The target is the FKBP-type PPIase domain of trigger factor from Thiobacillus denitrificans: GDLVKFDYQGTVDGAPFEGGRGEDFAAVIGEGRLLKDFEQALVGLKAGDSKGFDLTFPAEYAARELADKTAHFEVQVKEVQAPVLP

We start from this 91-residue minibinder: SAGFLFFAMYFDNLSRREKRRYARDMARRVRRYERARSVEEGFEILKEFFRDLNDELFDDIMRNGRRRGLSKEETLRRLIRAMRALIRSVQ

Modelled complex:
Amino acid sequence: GDLVKFDYQGTVDGAPFEGGRGEDFAAVIGEGRLLKDFEQALVGLKAGDSKGFDLTFPAEYAARELADKTAHFEVQVKEVQAPVLP
Amino acid sequence: SAGFLFFAMYFDNLSRREKRRYARDMARRVRRYERARSVEEGFEILKEFFRDLNDELFDDIMRNGRRRGLSKEETLRRLIRAMRALIRSVQ
């Protein structure tokens, strides 16, 4: 449910990778937009929170240069919105 | 290729059957894009594809391209490369 807006920075072996950094990305938790471990790292965070976590990409991940690699992500949560009920 | 992190994440979460279906649709869109006569036509072709997949994802891709200083055309060309990589991953 919640809509989370965040900035992110990913590194593999301590080095940034193309597309691993971005700002103001918004995702609704549970919509299948994120790998499970990435989504789980965002659970419970509030606006202003930062979190570092590791994520190992699946071996058959479509972006081959990341497949089976472990990335370290630093995220900065900017906004959290509860779902709007009908 | 890796520049489209969340597009790849979304694609990875699809079932095998869904991946095959979307790969075929992507291939058709890539062919239409290659024949487009303007940046605006190419933009609309890809926007329409993402409307059916995930509206916010296309907006994010274009926004991040602008933040990197890429032209609209260059961002679209990189997206096409990412789509081709995803198509290959299903084969």

The site on the target is a hydrophobic pocket lined by Phe6, Tyr8, Phe25, Leu34, Leu35, Phe38, Phe57, Tyr61 and Phe73. Around it lie acidic Glu23 and Asp24, basic Arg33, and a loop carrying Ala62. The binder places helix 1 against the pocket, with helices 4 and 5 at the edges. All the structures and binding effects we discuss come from computation, not experiment. Mutations are always in the binder.

## Mutant 1

We begin in helix 1 with p.Ala8Leu, where the alanine rests against the target's Tyr61. The mutant ranks far worse than the starting design. It cannot be placed reliably on the target, so we have no contacts to explain why.

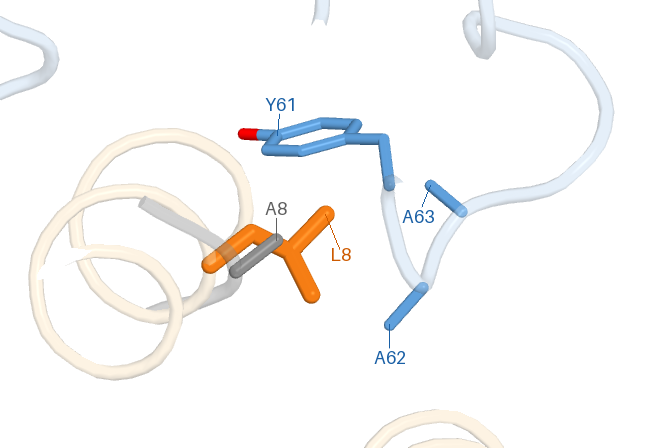
Here is p.Ala8Leu, with the old side chain gray, the new one orange, and target Tyr61, Ala62 and Ala63 blue. Only one of the repeated predictions is pictured each time, with dashes for its possible hydrogen bonds; a bond that most other predictions lack is treated as absent in the text.

## Mutant 2

Next door, p.Met9Glu replaces a methionine nestled among the target's Leu34, Leu35, Phe38 and Tyr61. Predicted binding is much weaker, and again no dependable pose emerges. Burying a carboxylate among such greasy neighbours is probably too costly.

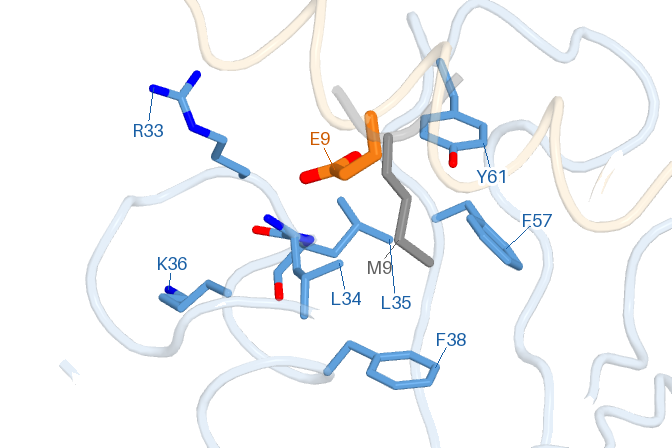
We see p.Met9Glu near target Leu34, Leu35, Phe38 and Tyr61.

## Mutant 3

In helix 4, p.Asp60Phe changes an aspartate lying against the target's Phe25. The modelled interaction gets stronger, and this becomes the best design so far. The ring touches target Tyr8 and Asp24 as well as Phe25, while binder Asn64 gains a hydrogen bond to the backbone of target Arg21. An aromatic side chain likely suits this partly aromatic, partly acidic edge better than another acid.

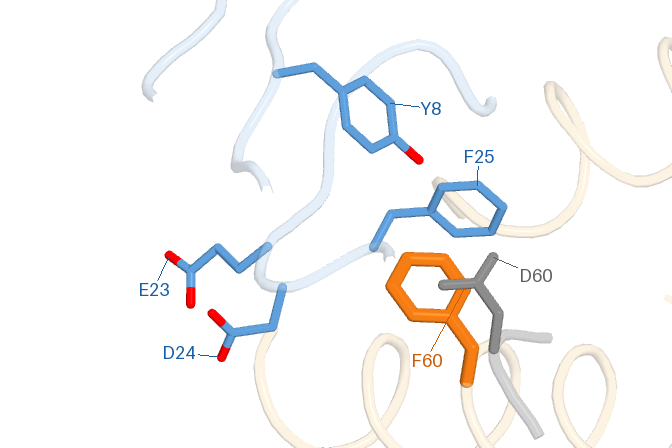
Target Tyr8, Asp24 and Phe25 appear beside p.Asp60Phe.

## Mutant 4

Now take p.Tyr10Glu/p.Asp12Ala in helix 1. The tyrosine only grazes target Arg33, and the aspartate leans on target Tyr61. This pair ranks better, so we carry both forward. Glu10 forms a salt bridge with Arg33, and Ala12 keeps the Tyr61 contact without a charge. Binder Arg67 gains a hydrogen bond to the backbone of target Glu23, while Asn64 loses its own. Either mutation could account for the gain.

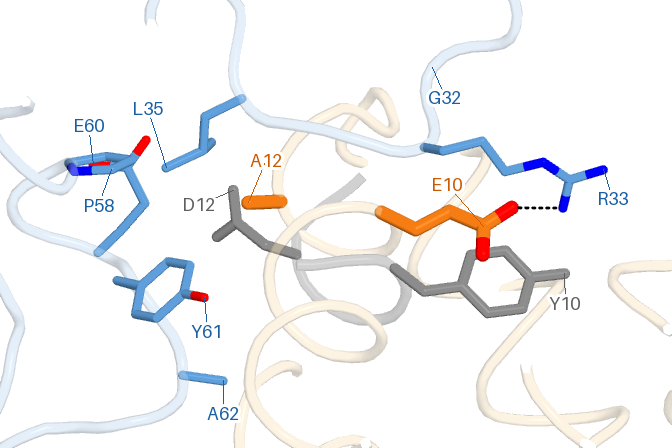
This view shows p.Tyr10Glu/p.Asp12Ala with target Arg33 and Tyr61.

## Mutant 5

With p.Phe6Tyr, we add a hydroxyl to a helix 1 ring surrounded by the target's own Phe6, Tyr8, Phe25, Leu34 and Phe38. The mutant is predicted to bind far more weakly than the best design so far. Tyrosine keeps the same neighbours, which suggests that the cost lies in burying a hydroxyl without a hydrogen-bond partner.

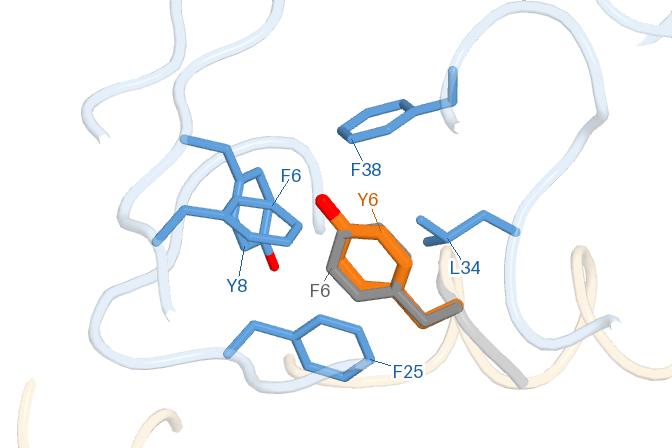
The binder's p.Phe6Tyr is drawn among target Phe6, Tyr8, Phe25, Leu34 and Phe38.

## Mutant 6

Consider p.Leu53Tyr/p.Leu86Phe. In helix 3, the Leu53 backbone hydrogen-bonds to target Arg33; in helix 5, Leu86 just brushes target Ala62. The result ranks much worse. Phe86 settles against Ala62, but Tyr53 loses the hydrogen bond. That loss may contribute, though we cannot separate the mutations.

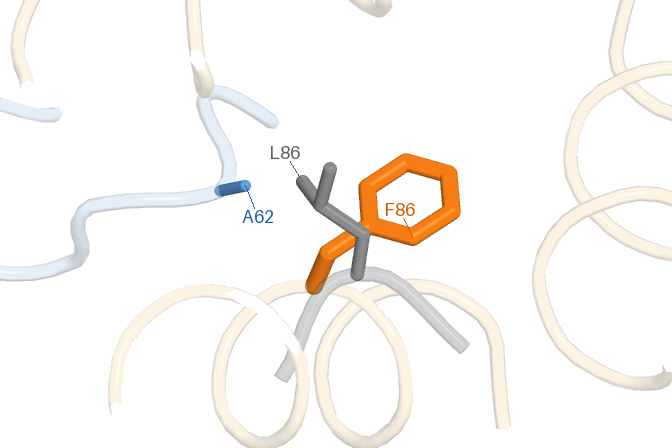
Here p.Leu86Phe appears with target Ala62.

## Mutant 7

The pair p.Val30Ile/p.Ala85Gln alters helices 2 and 5, at residues with no lasting target contact. It is predicted to bind more tightly, and both mutations join the best design so far. Gln85 reaches the backbone of target Ala62 with a hydrogen bond, and binder Phe4 now meets target Ala63. The new bond is a plausible cause, although Ile30, still off the interface, might help the fold.

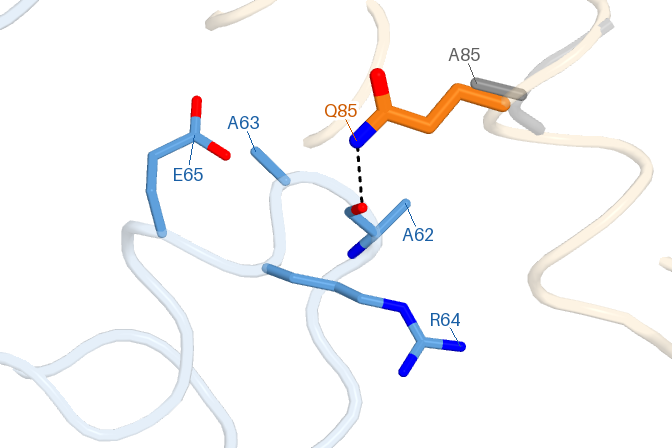
We see p.Ala85Gln beside target Ala62, Ala63, Arg64 and Glu65.

## Mutant 8

In p.Asn13Leu/p.Leu53Asn, the original helix 1 asparagine hydrogen-bonds to the target backbone at Gly32 and Leu34, while Leu53 by now only skims target Arg33. The modelled interaction gets weaker. Leu13 lies against target Arg33, Leu34 and Leu35, Asn53 makes no stable contact, and binder Met9 loses its packing against target Phe38 and Tyr61. Perhaps the lost hydrogen bonds help seat helix 1.

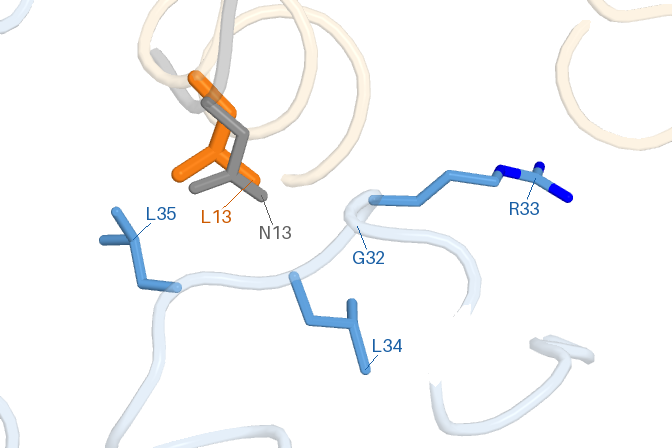
Target Gly32 through Leu35 are shown with p.Asn13Leu.

## Mutant 9

What about p.Leu5Trp? This helix 1 leucine fits against target Tyr8, Phe57 and Phe73. Predicted binding becomes far weaker. Tryptophan reaches further, to target Phe17, Gly19, Gly20, Phe38 and Leu66, but binder Phe6 loses touch with Phe38. The bulky ring may disturb its neighbour's fit, so more contacts need not mean a better interface.

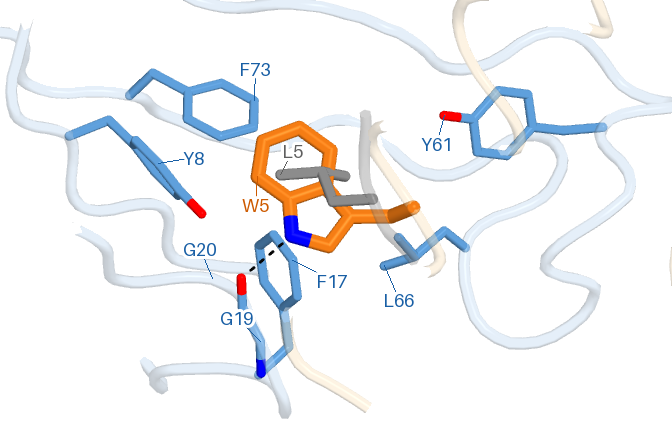
This is p.Leu5Trp among target Tyr8, Phe17, Gly19, Leu66 and Phe73.

## Mutant 10

Next, p.Phe6Met/p.Ser89Leu changes the binder's pocket phenylalanine and a helix 5 serine touching target Ala62. The mutant ranks far worse and has no trustworthy bound structure. Given the tyrosine result, we can suspect position 6, without clearing Leu89.

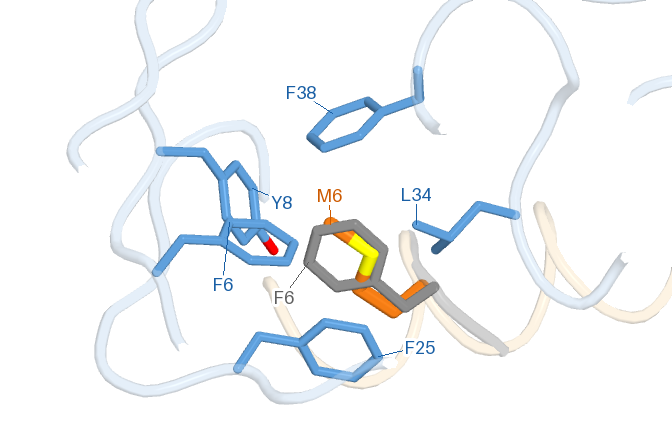
The binder's p.Phe6Met appears with target Phe6, Tyr8, Phe25, Leu34 and Phe38.

## Mutant 11

Within helix 1, p.Phe4Leu/p.Asn13Leu replaces the ring on target Ala63 and the amide bonded to target Gly32 and Leu34. The modelled interaction weakens sharply. Leu4 hardly reaches target Tyr61, and Leu13 touches the Gly32 loop without hydrogen bonding. Both losses may matter.

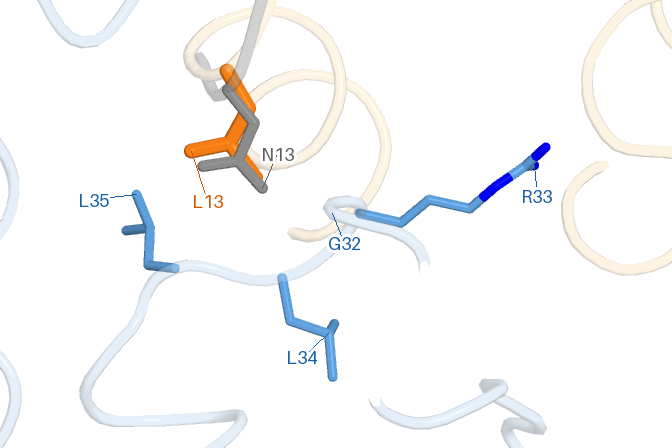
Here is p.Asn13Leu against target Gly32, Arg33, Leu34 and Leu35.

## Mutant 12

In helix 4, p.Phe58Met/p.Arg68Glu changes residues that have no persistent target contact in the best design so far. This one ranks worse. Neither replacement engages the target, so the contacts leave the result unexplained.

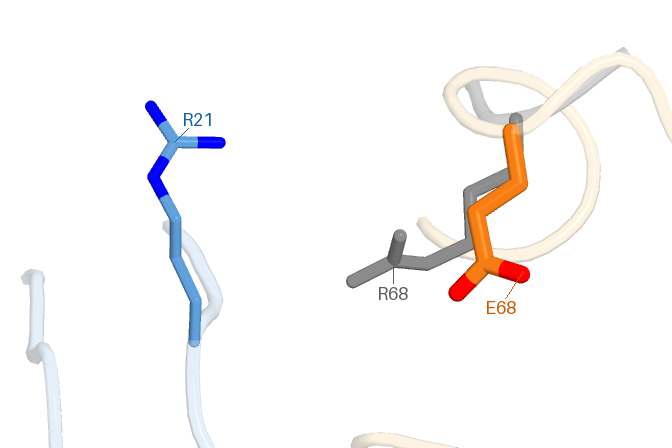
We see p.Arg68Glu with target Arg21.

## Mutant 13

With p.Asn13Leu/p.Asn54Gly, we replace the backbone-binding Asn13 together with a loop asparagine resting on target Arg33. Binding is predicted to be much weaker. Leu13 touches target Arg33 and Leu34, Gly54 lets go, and binder Met9 loses target Phe38. Every mutant carrying Leu13 has fared worse, which points toward the asparagine's hydrogen bonds, although none of them changes it alone.

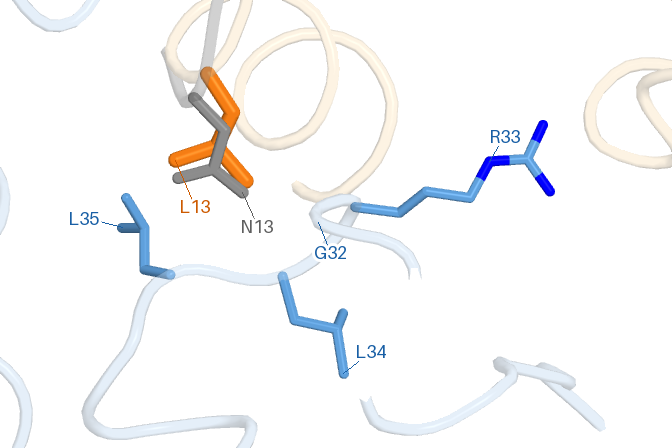
The target loop from Gly32 to Leu35 is drawn beside p.Asn13Leu.

## Mutant 14

Now p.Glu10Met/p.Phe60Asn revisits the glutamate paired with target Arg33 and the ring against target Tyr8, Asp24 and Phe25. The design ranks far worse. Met10 scarcely touches Arg33. Asn60 keeps Phe25 and hydrogen-bonds to the backbone of target Ala26, but gives up Tyr8 and Asp24. That bond apparently cannot repay the combined loss of charge pairing and aromatic packing.

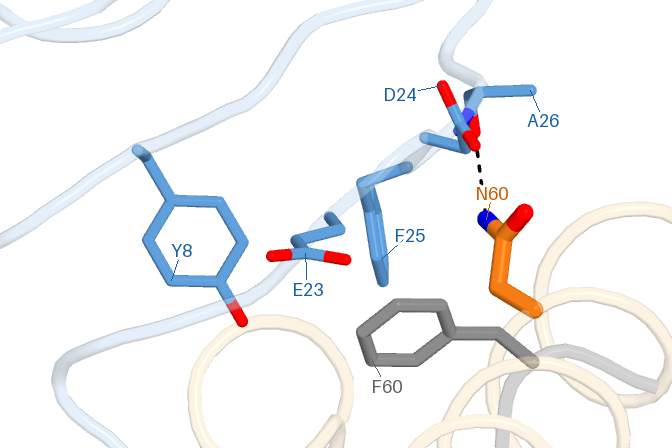
This view shows p.Phe60Asn with target Tyr8, Asp24, Phe25 and Ala26.

## Mutant 15

In p.Ala8Trp/p.Leu86Tyr, aromatics replace the alanine on target Tyr61 and the leucine grazing target Ala62. The modelled interaction gets weaker. Trp8 spreads across target Tyr61, Ala62 and Ala63, while Tyr86 remains marginal. Binder Phe4 loses Ala63, so the tryptophan may be displacing an existing contact, though either mutation could be responsible.

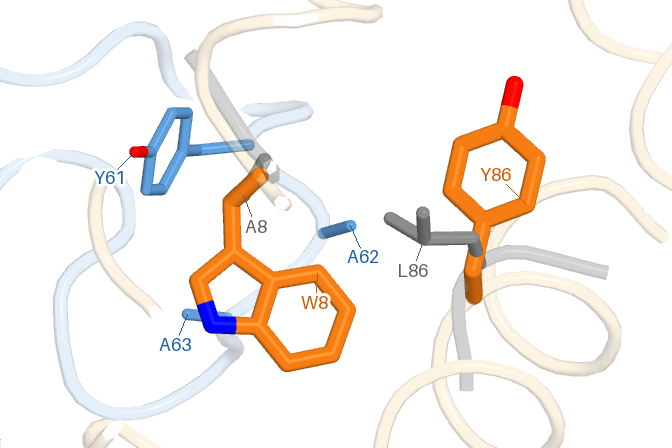
Target Tyr61, Ala62 and Ala63 accompany p.Ala8Trp/p.Leu86Tyr.

## Mutant 16

We return to p.Ala8Leu, now in the best design so far, where the alanine still touches target Tyr61. The ranking is essentially unchanged, and we keep alanine. Leucine adds target Ala62 and Ala63, and binder Ala2 reaches target Glu65. However, binder Phe4 and Ser89 lose their contacts, and Met9 loses its backbone hydrogen bond to Tyr61. Gains and losses seem to cancel. Compare this with the first mutant: a mutation's effect can depend on the surrounding sequence.

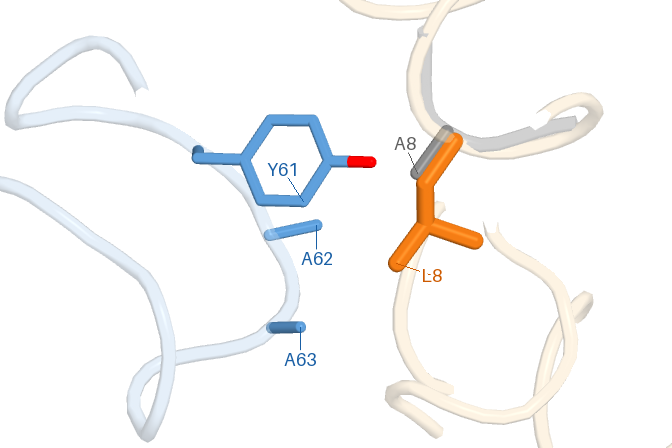
Here p.Ala8Leu lies beside target Tyr61, Ala62 and Ala63.

## What the predictions favor

The best design overall is mutant 7, which carries p.Tyr10Glu/p.Asp12Ala/p.Val30Ile/p.Asp60Phe/p.Ala85Gln. It ranks far better than the start, and its interface is modelled with confidence.

Its sequence is: SAGFLFFAMEFANLSRREKRRYARDMARRIRRYERARSVEEGFEILKEFFRDLNDELFDFIMRNGRRRGLSKEETLRRLIRAMRQLIRSVQ

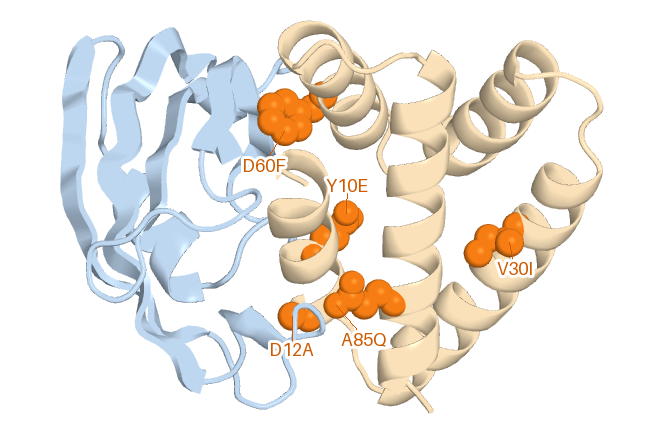
The whole complex shows the target in pale blue, the binder in pale orange, and the changed side chains as orange spheres.

The predictions favor a closely fitted hydrophobic core on binder helix 1, made of Leu5, Phe6 and Met9, with Asn13 nearby to hydrogen-bond to the target backbone. Alanine is enough at position 8.

The gains come outside that core. The clearest is an aromatic ring at binder position 60, against target Tyr8 and Phe25. Paired mutations also support an acid at 10 facing target Arg33, a small neutral residue at 12, and a hydrogen-bond donor at 85 reaching target Ala62.

The predictions argue against a charge at binder position 9, a hydroxyl at 6, tryptophan's bulk at 5, and probably a purely hydrophobic side chain at 13. They favor keeping the pocket's snug nonpolar fit and matching each patch of the rim with its own chemistry.